Mutating a nanobody against a DUF4242 domain-containing protein

The starting design is a 125-residue nanobody (VHH) modelled against a DUF4242 domain-containing protein from a Dehalococcoidia bacterium. All structures and effects on binding described here come from computation, not from experiment.

Target sequence: MGLYKVRRVVGELAQDEVDAAALRSIWCLSDYPNVTWHHSMWDKEAGELICLYEAPNEEIIREHAEAARLPCDEVREVSFIDPQEYLHG

Starting nanobody: EVQLLESGGGLVQPGGSLRLSCAASGRTSSIFAIGWFRQAPGKGREFVATIFPIGDTTYYGDSVKGRFTISRDNSKNTAYLQMNSLRAEDTAVYYCAADDRGATSFSAPEEYNYWGQGTQVTVSS

Here is the predicted structure of the unmutated complex.
């Protein structure tokens, strides 16, 4: 299992198109039990989505994207840095 | 294949309420979105509301927000449209629609591939 950043070049989208894309992603995840969508960032000016997924490997993320008809321009394994781990109570 | 059957239309006074039902049959487990559109004479089909079985997520057209509520009874494969505070401009044929292909825009009627035959709602002034 790893954490993956997925960059999607989507161009200019209306809000209902982004909402539909999110729902397609969730809908297709029923076929991918070891894939979890955490959250996404929508950069409207750049026309991009940056999505965070937990998955066994990059290939299953690309398969999910194809099934959900989502762009999948870059997939990279990443690590999350949590500021709370550096704060002392 | 999915079949849709609307019911619950009728004549109602302004300010009144109606509840429409859309019974789905066939391959209902494949439904991505189910919703309502309406068509007044001489006009195109206007988006009213949609519900996604995933989490029962709902969306509404601007003209009906706050007055209409879409809901679903999974055990009966039925979607409902509760219409409150009805106005003369709500007069239309109401159509139930469903999509099993993963719509790219849920407010566009061309994204829905199954349609009922419609039920008339008339709000008399």
């Amino acid at each position: 299992m790893g954490l993956y950043k997925v960059r999607r070049v989507v161009g200019e989208l209306a809000q209902d198109e982004v909402d539909a894309a999110a729902l397609r992603s969730i809908w297709c995840l029923s076929d991918y039990p070891n894939v979890t969508w955490h959250h996404s960032m929508w950069d409207k000016e750049a026309g991009e989505l940056i999505c965070l997924y937990e998955a066994p490997n990059e290939e299953i993320i690309r398969e999910h994207a194809e099934a959900a008809r989502l762009p999948c321009d870059e997939v990279r394994e990443v690590s999350f840095i949590d500021p709370q781990e550096y704060l002392h109570g | 294949e999915v079949q849709l059957l609307e019911s619950g239309g009728g004549l109602v006074q302004p300010g009144g309420s109606l509840r429409l039902s859309c019974a789905a049959s066939g391959r209902t487990s494949s439904i991505f979105a189910i919703g309502w559109f309406r068509q007044a004479p001489g006009k195109g089909r206007e988006f009213v509301a949609t519900i996604f079985p995933i989490g029962d997520t709902t969306y509404y057209g601007d003209s009906v927000k706050g007055r209409f509520t879409i809901s679903r009874d999974n055990s009966k494969n039925t979607a409902y449209l509760q219409m409150n505070s009805l106005r003369a401009e709500d007069t239309a044929v109401y159509y139930c629609a469903a999509d099993d292909r993963g719509a790219t825009s849920f407010s566009a009627p061309e994204e829905y591939n199954y349609w009922g035959q419609g039920t008339q709602v008339t709000v008399s002034s």

Residues are numbered sequentially along each chain, not by an antibody scheme. The nanobody sits against a helical stretch of the target, from D16 to W27, and also reaches the target's loop residue R69. In CDR1, F32 lies against target L23, R24 and W27. In CDR2, F52 meets target L23, I54 meets I26 and W27, and Y59 meets D19. CDR3 makes backbone hydrogen bonds from R101 and G102 to target R69, and from A103 to target R24. Further along that loop, S105 and S107 hydrogen-bond to target D16, and F106 rests against it.

All mutations are in the nanobody. Each design is built on and compared with the reference, meaning the best design so far, which at first is the starting one.

1. F32W enlarges the CDR1 ring that lies against target L23, R24 and W27. Computed binding goes down sharply, and the mutation is dropped. The model can no longer place the nanobody with confidence, so there are no new contacts to read. The larger indole may simply not fit where the phenyl ring does.

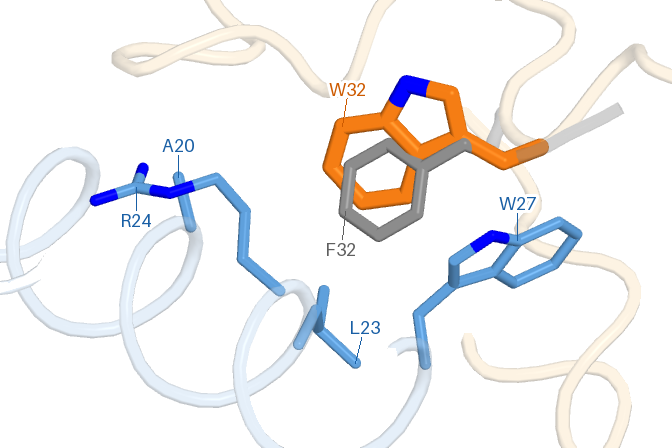
F32W near target A20, L23, R24 and W27, with the old side chain in gray, the new one in orange and target residues in blue. The close-ups each come from a single predicted structure, whose polar contacts are dashed; the text follows the consensus of the predictions, so the two can differ.

2. F32S removes that same ring, while G102F adds one to a CDR3 glycine whose backbone bonds to target R69. The pair is predicted to weaken binding greatly and is not kept. No reliable pose emerges. Lost hydrophobic contact at 32 and crowding at 102 are both plausible, and this design cannot separate them.

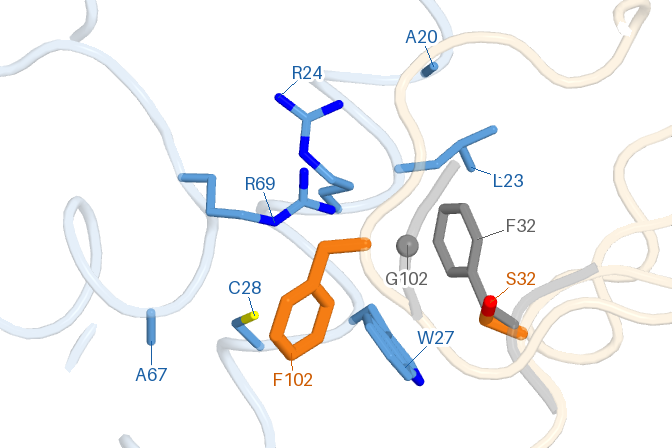
F32S and G102F laid onto the reference pose, with target residues including L23, R24, W27 and R69.

3. S30G strips the side chain from a CDR1 serine that only grazes target W27. The modelled interaction is about as strong as before, so the reference stands. Glycine makes the same marginal contact, which suggests that the serine hydroxyl contributes little.

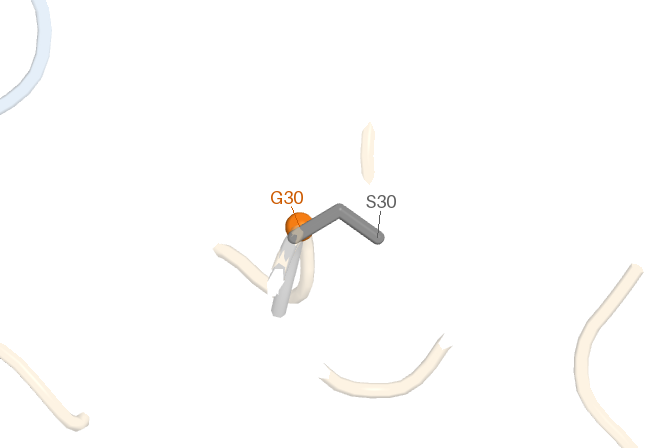
S30G, with no target residue close enough to be drawn.

4. R101K swaps one positive side chain for another at a CDR3 position that bonds to target R69 through its backbone. Expected affinity hardly moves, and R101 stays. Lysine makes the same hydrogen bond, as one would expect of a contact that does not use the side chain.

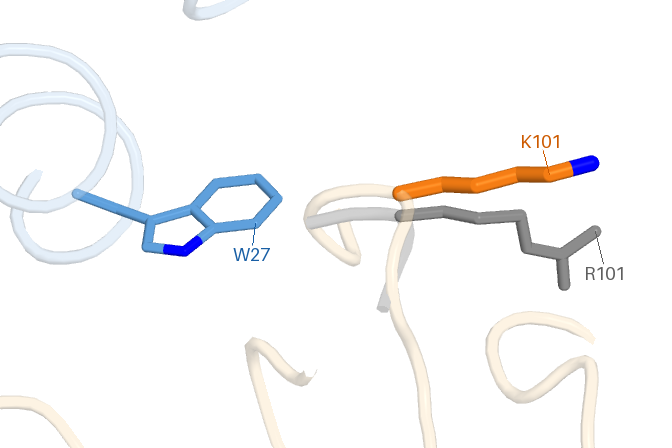
R101K, shown with target W27.

5. F32Y adds a hydroxyl to the ring lying against target L23, R24 and W27. This is expected to reduce affinity by a wide margin, and it is discarded. The bound position becomes uncertain. If the tip of the ring is tightly enclosed, even one extra oxygen could clash or be buried without a hydrogen-bond partner.

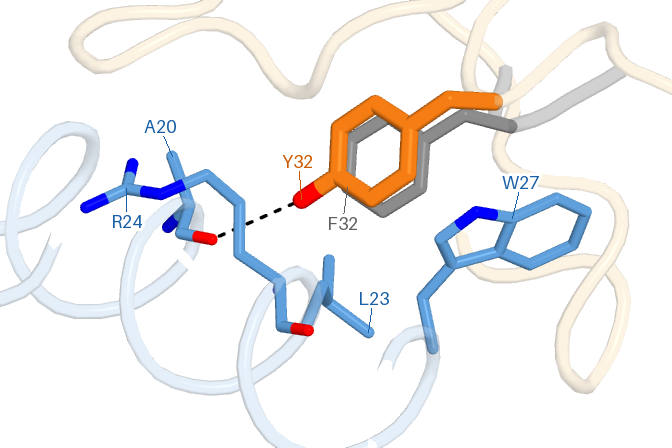
F32Y, shown with target A20, L23, R24 and W27.

6. T57V changes a CDR2 threonine that just brushes target L23, and R101Q removes the charge from a residue whose backbone bonds to target R69. Computed binding stays roughly level, and neither mutation is adopted. V57 now sits properly against target L23, a sensible partner for valine, but the pair brings no net gain. Q101 keeps the backbone bond. Together with design 4, this suggests that the side chain at 101 matters little.

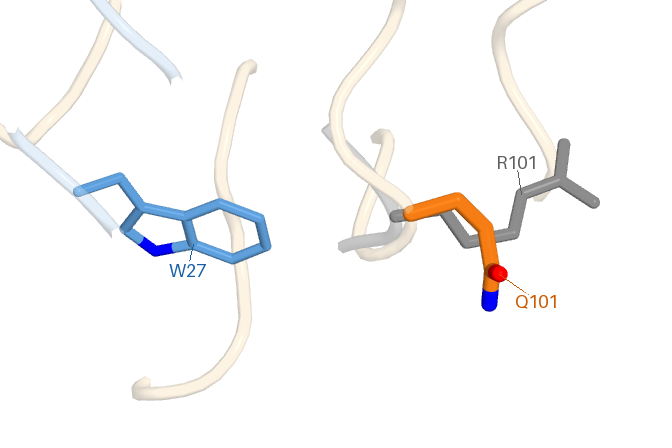
R101Q, one of the two mutations, shown with target W27.

7. I54V trims a CDR2 side chain that contacts target I26 and W27, and S107F replaces a CDR3 serine that hydrogen-bonds to target D16. The modelled interaction gets stronger, and this design becomes the reference, with both mutations carried forward. V54 keeps both hydrophobic partners, while F107 lies against target D16 in place of the serine's bond. Valine may fit its patch more comfortably, or the ring may add useful surface, but neither mutation is tested alone, so neither can take the credit.

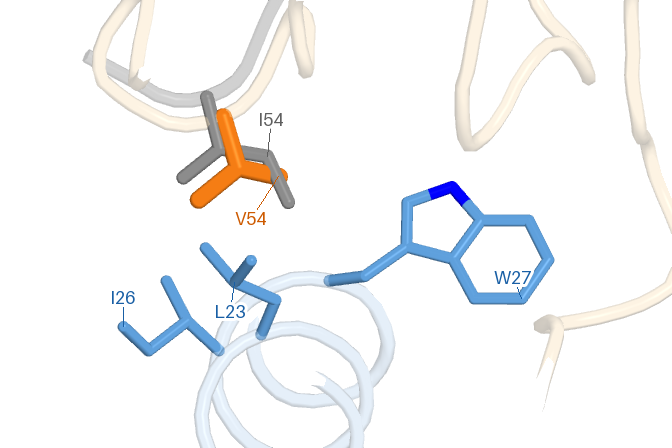
I54V, one of the two mutations, shown with target L23, I26 and W27.

8. F32L puts an aliphatic side chain in place of the ring that meets target L23, R24 and W27. It is predicted to weaken binding severely, so F32 remains. The model finds no dependable way to dock this variant. Hydrophobicity alone is evidently not enough. With tryptophan, tyrosine and leucine each costly on its own, the likely requirement is the particular size and flat, nonpolar shape of phenylalanine.

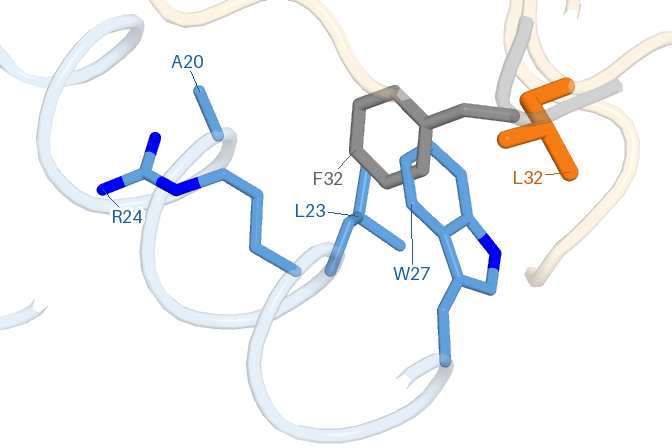
F32L, shown with target A20, L23, R24 and W27.

9. G102Y puts a large aromatic side chain on the glycine whose backbone bonds to target R69. Computed binding goes down, and the reference is unchanged. Yet Y102 keeps that bond, contacts target R24, W27, C28 and R69, and hydrogen-bonds to W27. Nanobody P53 also gains contact with target W27. The contacts do not explain the loss, though fitting a side chain here may strain the loop. More contacts need not mean a better design.

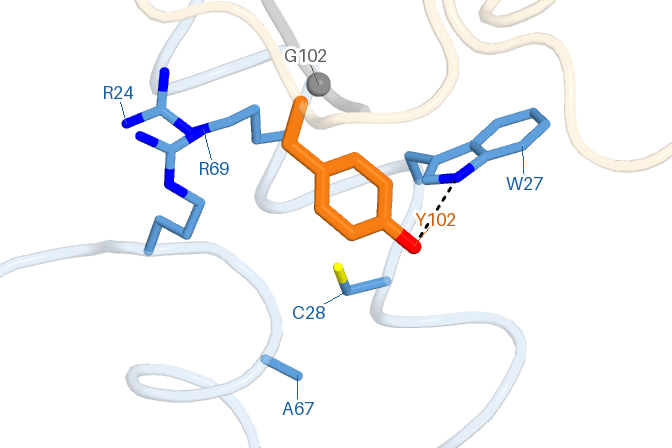
G102Y, shown with target R24, W27, C28, A67 and R69.

10. F32W is now combined with G102D, altering both the ring against target L23, R24 and W27 and the glycine bonded to target R69. The modelled interaction gets much weaker, and both are set aside. No trustworthy pose is found. An aspartate might in principle pair with a nearby target arginine, but it offers no rescue here. F32W is already very costly alone in design 1, so little can be concluded about G102D.

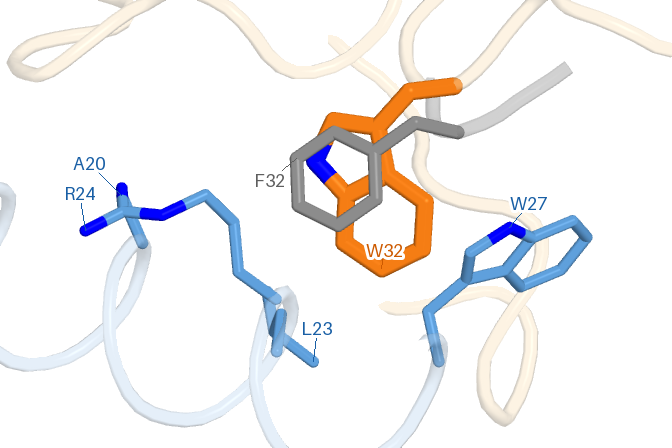
F32W, one of the two mutations, shown with target A20, L23, R24 and W27.

11. F106Q replaces a CDR3 ring that rests on target D16 and A20 in the current reference. The mutation is expected to reduce affinity and is not retained. Glutamine makes only glancing contact with those two residues. A flexible, polar side chain probably covers this part of the helix less well than a broad, nonpolar ring.

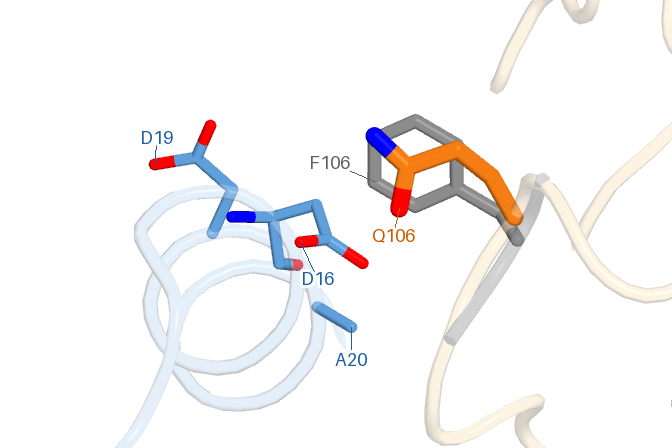
F106Q, shown with target D16, D19 and A20.

12. I31L alters a CDR1 residue at the fringe of target W27, and F52D puts a carboxylate in place of the CDR2 ring against target L23. Computed binding falls steeply, and the reference holds. The model cannot settle on a pose. F52D is the more natural suspect, since it trades a hydrophobic contact for a charge beside a leucine, but I31L cannot be cleared.

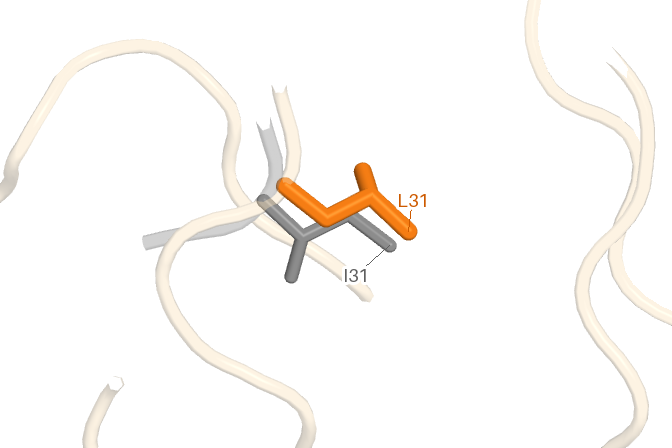
I31L, one of the two mutations, laid onto the reference pose, with no target residue close enough to be drawn.

13. F107T exchanges the ring lying against target D16 for a small side chain with a hydroxyl. Predicted binding is essentially unchanged, so F107 stays. T107 hydrogen-bonds to target D16, as the original serine does. This position seems able to meet the aspartate through either a polar bond or surface contact, which cautions against crediting the ring for the gain in design 7.

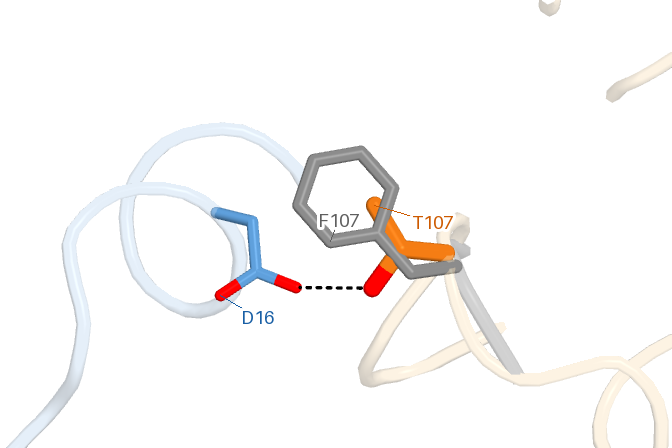
F107T, shown with target D16.

14. G102A adds just a methyl group to the glycine bonded to target R69. This is predicted to weaken binding, and it is left out. The pose is too uncertain for its contacts to be read. Since both a small and a large side chain cost something here, the loop may depend on backbone angles or flexibility that glycine supplies most easily.

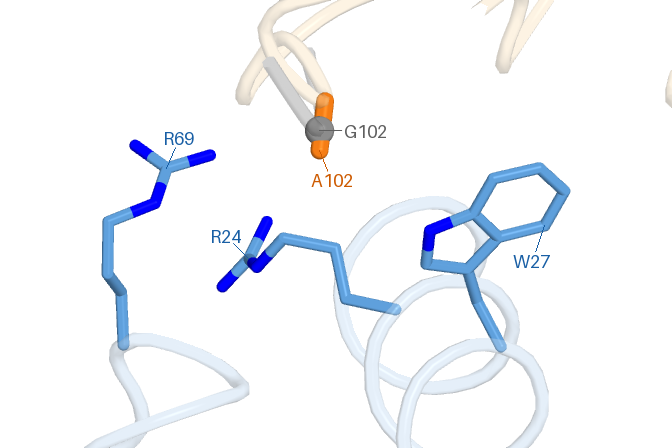
G102A, shown with target R24, W27 and R69.

15. T104S removes a methyl group from a CDR3 threonine in light contact with target D16, E17, A20, R24 and R69. The modelled interaction neither gains nor loses appreciably, and the reference is kept. Serine skims the same residues. Both side chains appear too short to engage their surroundings firmly.

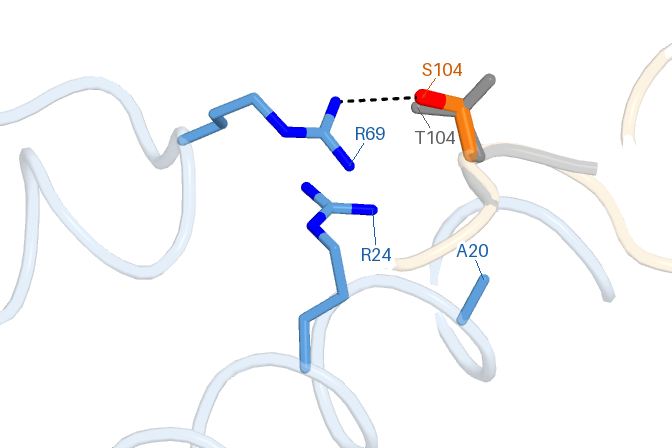
T104S, shown with target A20, R24 and R69.

16. F106K puts a positive charge in place of the ring resting on target D16 and A20. Expected affinity drops a long way, and F106 is retained. No convincing pose remains. The target's D16 and D19 might look like good partners for lysine, but this result and design 11 both suggest that the site needs nonpolar coverage more than a polar or charged group.

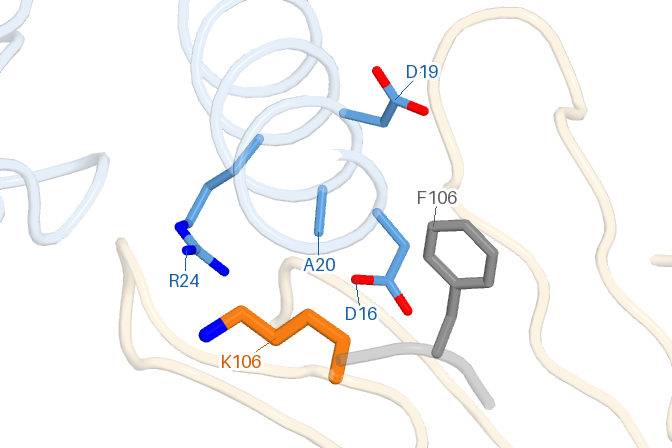
F106K, shown with target D16, D19, A20 and R24.

17. T104Y puts a large aromatic residue where threonine only skirts target D16, E17, A20, R24 and R69. It is predicted to strengthen binding, and this design becomes the reference. Y104 lies against target R24 and R69 and hydrogen-bonds to R69. Tyrosine suits arginines because its ring can stack with their flat guanidinium groups or long stems while its hydroxyl accepts a hydrogen bond. It probably fills space that threonine and serine leave open.

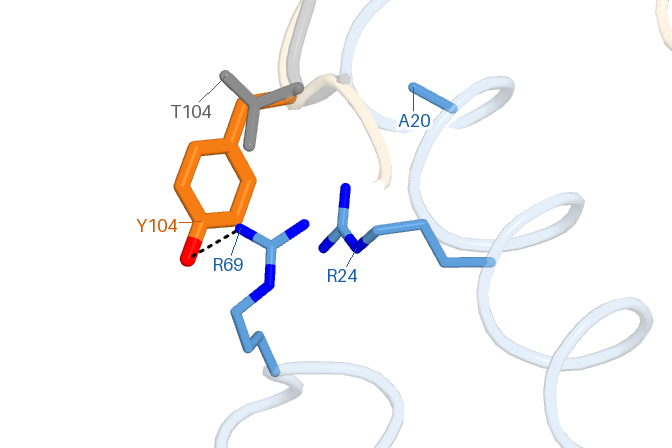
T104Y, shown with target A20, R24 and R69.

18. A103L enlarges a CDR3 alanine whose backbone bonds to target R24. Computed binding goes up, and the mutation joins the reference. L103 keeps that bond without making any clear new contact of its own. Nearby, nanobody F106 gains a backbone hydrogen bond to target D16 and loses a contact it has with D19 in the preceding reference. The benefit may therefore be indirect, with leucine shifting how CDR3 sits on the helix.

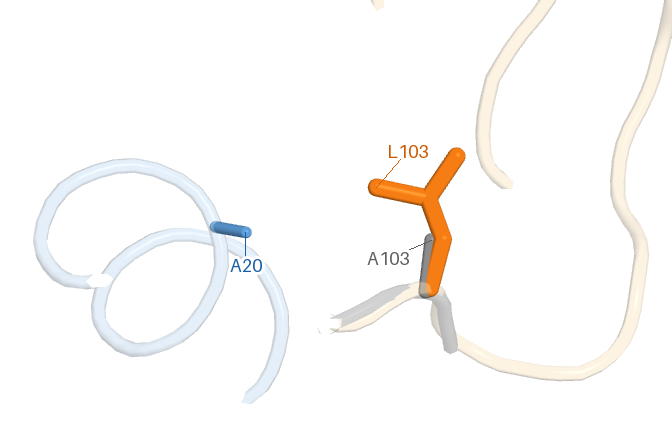
A103L, shown with target A20.

The best design overall is design 18, which carries I54V, A103L, T104Y and S107F. It is expected to bind far more strongly than the starting nanobody, although its modelled interface is only moderately confident.

Final nanobody: EVQLLESGGGLVQPGGSLRLSCAASGRTSSIFAIGWFRQAPGKGREFVATIFPVGDTTYYGDSVKGRFTISRDNSKNTAYLQMNSLRAEDTAVYYCAADDRGLYSFFAPEEYNYWGQGTQVTVSS

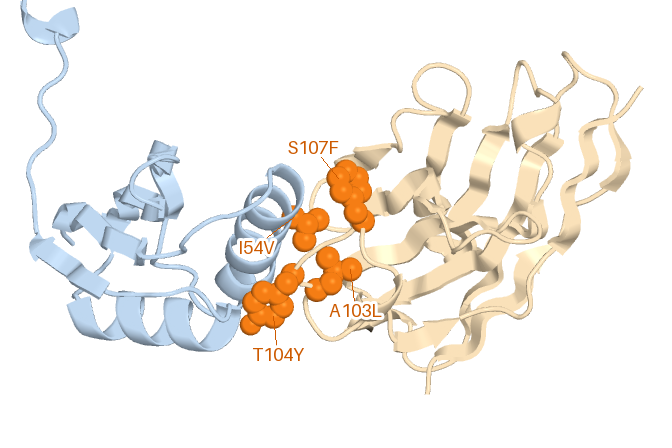
The final complex, with the target in pale blue, the nanobody in pale orange and the side chains that differ from the start as orange spheres.

For this target, the predictions favor a close hydrophobic fit over its L23, I26 and W27. Nanobody F32 is central to that fit, and tryptophan, tyrosine and leucine are all poor substitutes. F52, V54, T57 and Y59 complete the contact around target L23. A charge at 52 is best avoided, though the evidence comes from a double mutation.

Around the target's R24 and R69, the predictions favor backbone hydrogen bonds from nanobody positions 101 to 103, with glycine at 102, leucine at 103 and tyrosine at 104. The side chain at 101 appears tolerant, whereas adding one at 102 is unfavorable even when it makes more contacts.

At the target's D16, they favor keeping the hydrogen bond from nanobody S105 and the ring of F106, with either phenylalanine or threonine at 107. Avoid glutamine and especially lysine at 106, however inviting the nearby acidic residues look.